Side-chain substitutions in a minibinder against a bacterial TIR domain protein

The target was a Toll/interleukin-1 receptor (TIR) domain-containing protein from Bacillales.

Target sequence: MTRVFISHKSEDAQKAYWVGQQFQRQGVSYYLDVLDDNLFGSGEILTNHLRNKLNECTHLLAIITNNTKISWWVPFEIGLATEREYPISSYVSYWDKQRLPDYLWKWPVLESDQDLNNYIMLLKRDRTTLLNEEINKSIYTAKPKNYAEAFQKRMKILTGQLR

Starting binder sequence: QRRRRERLSRLQRLYERAPPEERPFLIPVFLGIAGASDSPEVRRALEALRESGLDPDAFEALLDALAAVDPDLARFLAANSDAFRRLRQ

Structure prediction before any mutation:
């Protein structure tokens, strides 16, 4: 069952809530993960929380703003998601796009409402069908090895990151 | 395990090709990879590192705990302690 882990700093809660509303309108399940140093006590509690929530989700969407560029939490959650082989994407505030760290371009970068809408529509696609489509398209390029790679490749094409 | 090693290698190459000023921001990605560990000792050390504000002694404790279960990642992080120290700044 598709469920998107929406990673954001507390300062970006209004943007995260708005993104969640877009998911809700399209019937896509999501979890808003607010990481703030003052929300969690001992390290064991935080680790158990993140593991439990990541086990319940299938995709990661990181909300990136100026607030997150100086925080290690969103990149940390990206690292956790990488070990679960989730599709990873980021949604970038329009006023800070020019200062986006280069490493985030390894994954799809959503910069517009249209990009977010395309992401939501892709989430609703049958996973096996999408994987097979991307495998069949990869005549002269590396074939995606799994759904996460297929999803990310299609999203990069839709956002214009990849031709 | 082979697929995991391949993923880690690709992320390490991403790190090595990144501009030096961006490398500190990639360290938390690798800390997140460590955080996916099934080892309670690694998870506790990682949370202590977070709570301490990335204290170098806590980082060394994490590397010690990580070496027992993921020596390749532990060696990579140890070799890049300069980037970790810059993350603190």
């Amino acid at each position: 069952m598709t469920r998107v882990f929406i990673s954001h700093k507390s300062e970006d809660a209004q943007k995260a809530y708005w993104v969640g509303q877009q998911f809700q309108r399209q019937g896509v399940s999501y979890y808003l993960d607010v990481l703030d140093d003052n929300l969690f006590g001992s390290g064991e509690i935080l680790t158990n929380h993140l593991r439990n929530k990541l086990n319940e989700c299938t995709h990661l969407l990181a909300i990136i703003t100026n607030n997150t560029k100086i925080s290690w939490w969103v990149p940390f959650e990206i690292g956790l998601a990488t070990e679960r082989e989730y599709p990873i994407s980021s949604y970038v505030s329009y006023w800070d796009k020019q200062r986006l760290p280069d490493y985030l371009w390894k994954w799809p970068v959503l910069e517009s409402d249209q990009d977010l809408n395309n992401y939501i529509m892709l989430l609703k696609r049958d996973r096996t069908t999408l994987l097979n489509e991307e495998i069949n398209k990869s005549i002269y390029t590396a074939k995606p090895k799994n759904y996460a790679e297929a999803f990310q490749k299609r999203m990069k094409i839709l956002t214009g990151q990849l031709r | 395990q082979r697929r995991r090693r391949e993923r880690l290698s690709r992320l390490q190459r991403l790190y090595e090709r990144a501009p030096p000023e961006e490398r500190p921001f990639l360290i938390p990605v690798f800390l997140g990879i460590a955080g996916a560990s099934d080892s309670p000792e690694v998870r506790r050390a990682l949370e202590a590192l977070r709570e301490s504000g990335l204290d170098p002694d806590a980082f060394e404790a994490l590397l010690d705990a990580l070496a027992a279960v993921d020596p390749d990642l532990a060696r990579f992080l140890a070799a890049n302690s300069d980037a970790f120290r810059r993350l603190r700044q």

All structures and effects on binding were computed, not measured.

Step 1. L46Y, in the binder's third helix, gave a far lower predicted affinity than the starting sequence, which remained the working design. Leu46 had rested against target Phe76, whereas the tyrosine variant could not be placed reliably on the target. A larger ring with a polar hydroxyl may have been a poor fit for this hydrophobic contact.

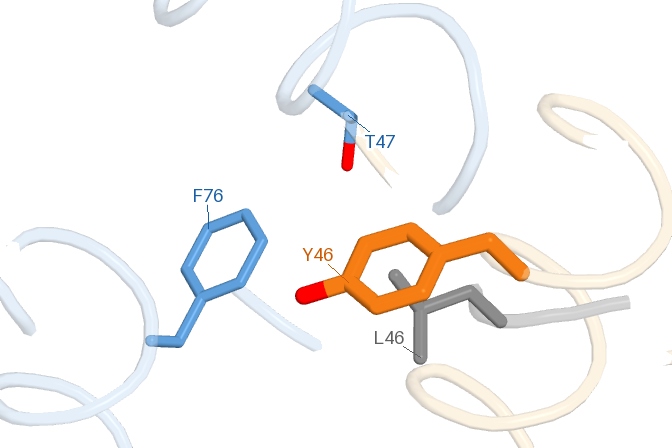
L46Y beside target Thr47 and Phe76, with the old side chain in gray, the new one in orange and target residues in blue. Here and below, any dashes link polar atoms that lie close in one sampled model; the description keeps to bonds found in a majority of the models.

Step 2. E47R, at the next position, scored far below the working design and was discarded. Glu47 had touched target Leu46; arginine instead lay against target Gly43 and Glu44, forming a salt bridge with the latter. Binder Arg4, Leu11 and Arg50 all lost packing contacts, so the new ion pair apparently came at a cost to the wider interface.

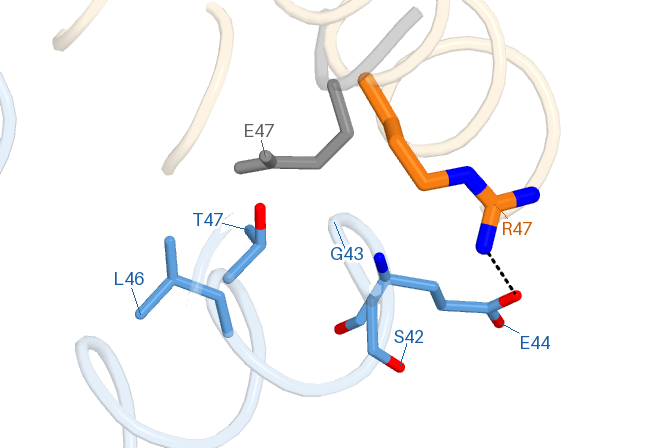
E47R with target Gly43, Glu44 and Leu46.

Step 3. With G32F, in the second helix, predicted affinity was much lower, and glycine stayed. Gly32 had only grazed target Phe76, Gly79 and Leu80, and phenylalanine left no dependable model of the complex. The sparse contact probably reflected a close approach of two helices, with little room for a side chain.

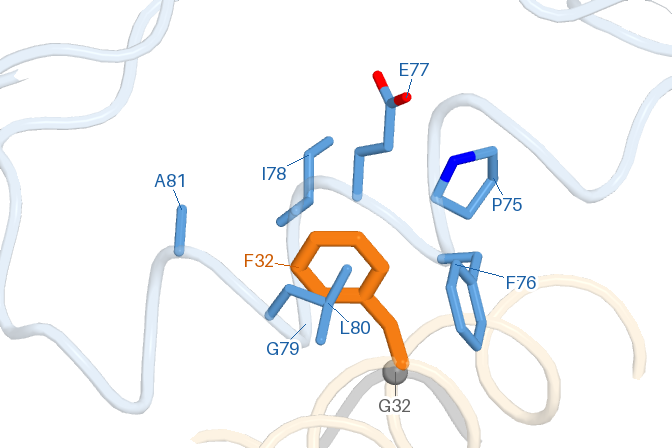
G32F, overlaid on the earlier design's pose, with target Phe76, Gly79 and Leu80.

Step 4. The first-helix substitution L11K scored far below the working design and was dropped. Leu11 had packed against target Lys106 and Trp107; with lysine, the binder's placement became uncertain. A plausible cause was the arrival of a positive charge in a nonpolar contact, next to a target lysine.

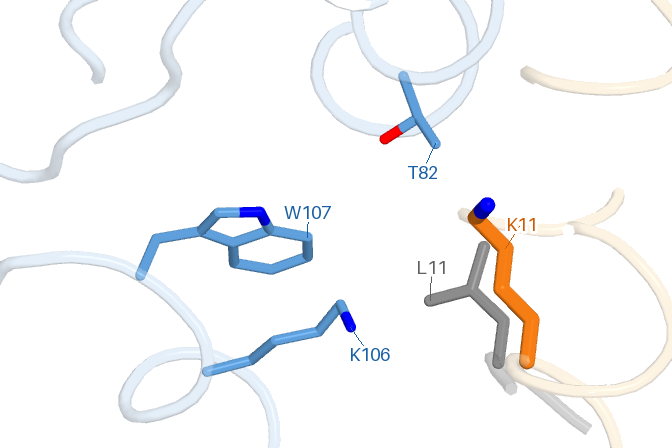
L11K near target Thr82, Lys106 and Trp107.

Step 5. E47Y lowered predicted affinity sharply and was not kept. Tyrosine preserved the glutamate's contact with target Leu46 and added others with Ser42 and Gly43, so the contacts alone did not explain the loss. As with arginine, removing the negative charge may have mattered.

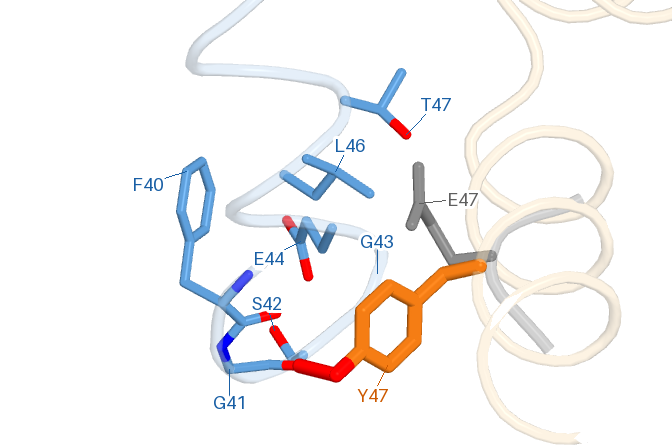
E47Y with target Ser42, Gly43 and Leu46.

Step 6. R43Q, in the third helix, gave a higher predicted affinity, and the variant became the working design. Arg43 had leaned on target Thr47 while holding its positive charge near target Arg51. Neutral glutamine hydrogen-bonded to Thr47 instead. Relief of the repulsion likely outweighed the loss of a hydrogen bond between the backbone of binder Ala36 and target Arg51.

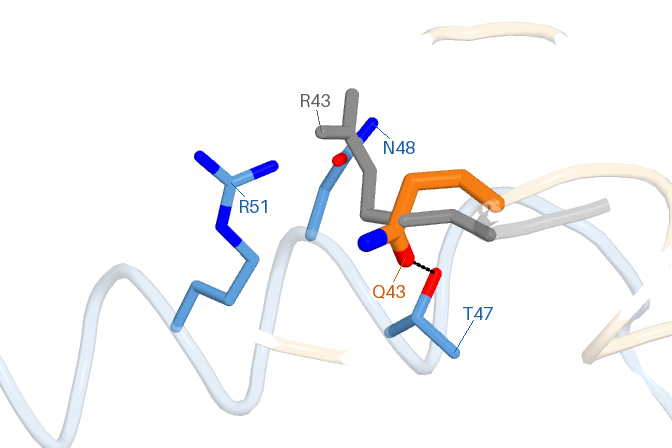
R43Q beside target Thr47, Asn48 and Arg51.

Step 7. R7H, in the first helix, scored far below the new working design and was set aside. Arg7 had formed salt bridges with target Glu83 and Glu85 and a hydrogen bond to the backbone of Thr82. Histidine, shorter and mostly uncharged, scarcely reached Thr82 and Glu85. Binder Arg3 gained contact with target Glu85, but this seemingly could not replace the lost polar network.

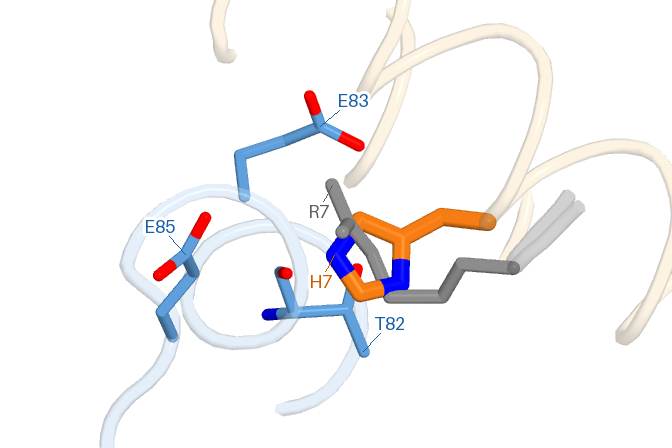
R7H with target Thr82, Glu83 and Glu85.

Step 8. Predicted affinity was lower with E47M, so glutamate again stayed. In the working design, Glu47 touched target Leu46 and hydrogen-bonded to the backbone of Thr47. Methionine lay against target Gly43, Glu44 and Leu46 but lacked that bond. Basic, aromatic and nonpolar replacements had now all fared worse, suggesting that the carboxylate itself was useful.

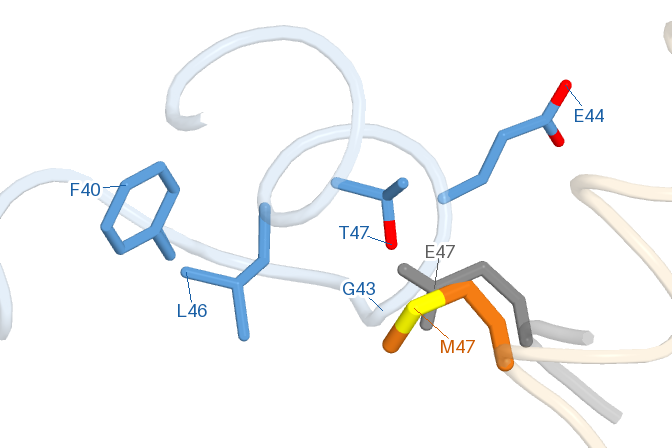
E47M near target Gly43, Glu44, Leu46 and Thr47.

Step 9. G32V scored far below the working design and was rejected. Where glycine had brushed target Phe76, Gly79 and Leu80, valine yielded no trustworthy bound arrangement. That a side chain much smaller than phenylalanine was also costly strengthened the inference that space here was tight.

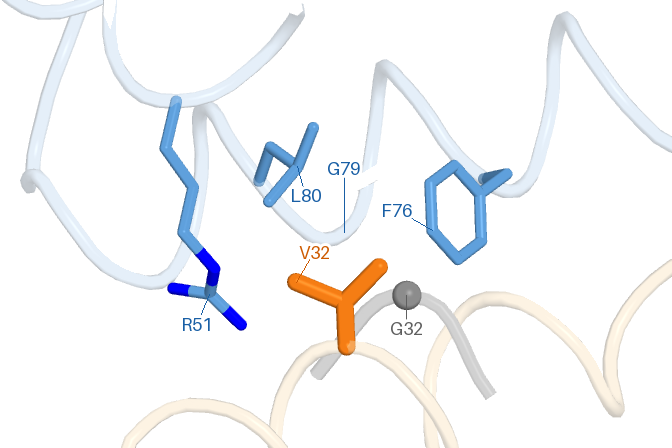
G32V with target Phe76, Gly79 and Leu80.

Step 10. E22V, early in the second helix, brought a much lower predicted affinity and was not retained. Glu22 had lain against target Asp102 despite their like charges, yet the valine variant could not be positioned with confidence. These contacts did not account for the result. Unlike in step 6, removing an apparent repulsion did not help, perhaps because a short, branched side chain suited this helical site poorly.

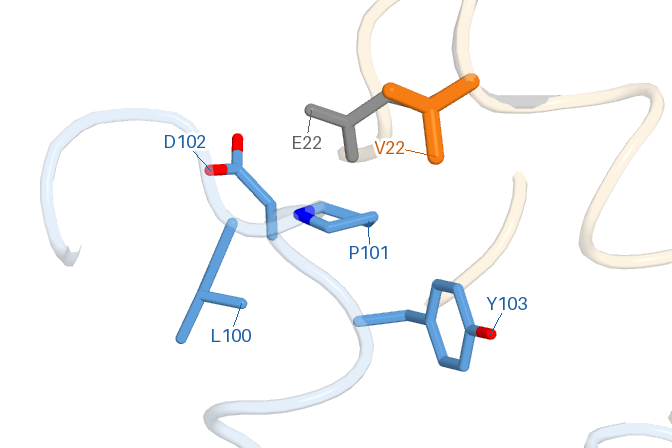
E22V, overlaid on the earlier design's pose, with target Pro101, Asp102 and Tyr103.

Step 11. V29M, in the second helix, scored above the working design and was carried forward with R43Q. Val29 had contacted target Pro75; the longer, flexible methionine reached Ile78 as well. Binder Leu11, Leu14 and Leu46 gained contacts with target Thr82, Trp107 and Thr47, respectively. Broader packing probably explained the gain, although binder Gln43 lost its hydrogen bond and Arg50 its contact with target Trp72.

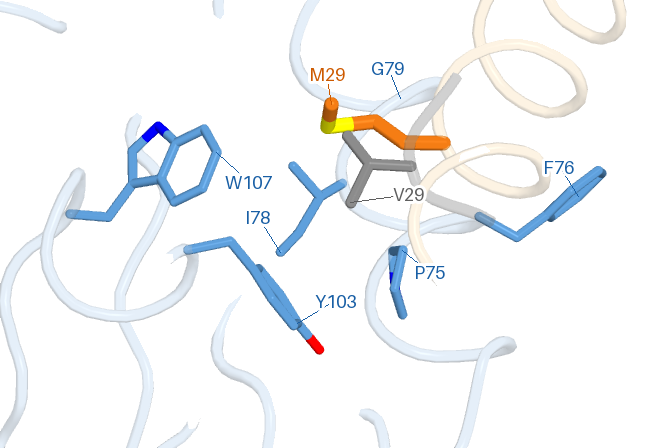
V29M among target Pro75, Ile78 and Trp107.

Step 12. R50S, in the third helix, left predicted affinity about the same and was not adopted. Arg50 had by now settled against target Leu39. Serine touched target Phe40 and made a backbone-to-backbone hydrogen bond with Gly41, while binder Leu46 lost contact with target Phe76. Gains and losses appeared to cancel.

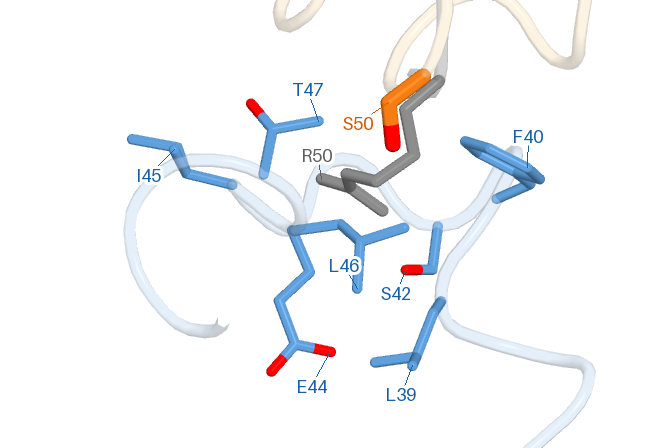
R50S beside target Leu39 and Phe40.

Step 13. With P28M, in the second helix, predicted affinity was higher, and the substitution joined the working design. Pro28 had touched target Trp72, whereas methionine lay against Trp72, Trp73 and Phe76. Its polarizable sulfur and flexible chain suit aromatic rings, which likely outweighed a lost contact between binder Ile33 and target Glu83. Removing proline may also have steadied the helix.

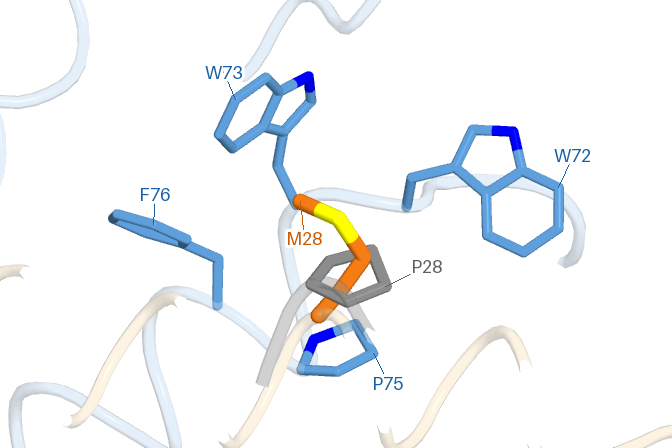
P28M with target Trp72, Trp73 and Phe76.

Step 14. L46I scored about level with the working design, which kept its leucine. Binder Leu46 no longer had a consistent target contact. Isoleucine touched target Thr47, but binder Leu11 parted from target Thr82, and binder Ser37 lost its backbone hydrogen bond to target Arg51. An aliphatic residue of equal size seemed acceptable where tyrosine, in an earlier background, had not been.

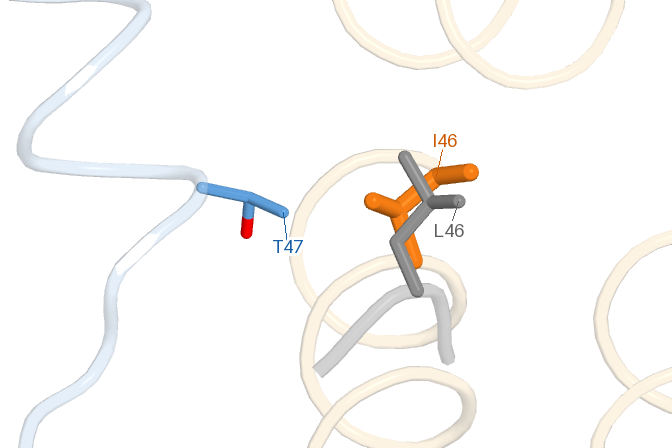
L46I next to target Thr47.

Step 15. F25W, in the second helix, made little difference to predicted affinity, and phenylalanine stayed. Phe25 had packed against target Trp72, Pro75 and Tyr103. Tryptophan kept Trp72 and exchanged the others for Ile70, while binder Met28 picked up target Pro75. The larger ring apparently redistributed the packing without improving it.

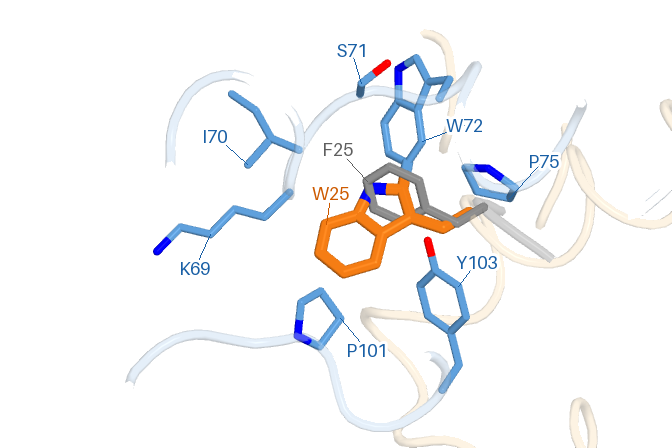
F25W among target Ile70, Trp72, Pro75 and Tyr103.

The best design combined R43Q, V29M and P28M. Its predicted affinity was far higher than that of the starting sequence, and its interface was modelled with confidence.

Final binder sequence: QRRRRERLSRLQRLYERAPPEERPFLIMMFLGIAGASDSPEVQRALEALRESGLDPDAFEALLDALAAVDPDLARFLAANSDAFRRLRQ

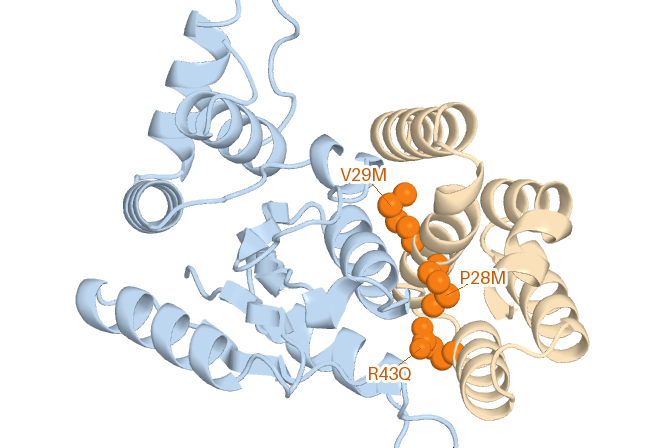
The final complex, with the target in pale blue, the binder in pale orange and the side chains from R43Q, V29M and P28M as orange spheres.

Overall, the predictions favored a binder whose second helix covered the target's hydrophobic surface from Trp72 to Ile78. Methionines at binder positions 28 and 29 supplied the reach, either aromatic residue tried served at 25, and glycine at 32 presumably allowed a close approach. Around this core, the preferred binder residues were a nonpolar leucine at 11 against target Trp107, arginine at 7 facing target Glu83 and Glu85, neutral glutamine at 43 near target Arg51, and glutamates at 22 and 47. Binder position 46 accepted leucine or isoleucine, and position 50 accepted arginine or serine.

The changes to avoid in the binder were added bulk at 32 or 46, a positive charge at 11 or 43, and loss of the charged side chains at 7, 22 or 47. Extra contacts alone were a poor guide: they accompanied higher predicted affinity at 28 and 29, but lower predicted affinity at 47.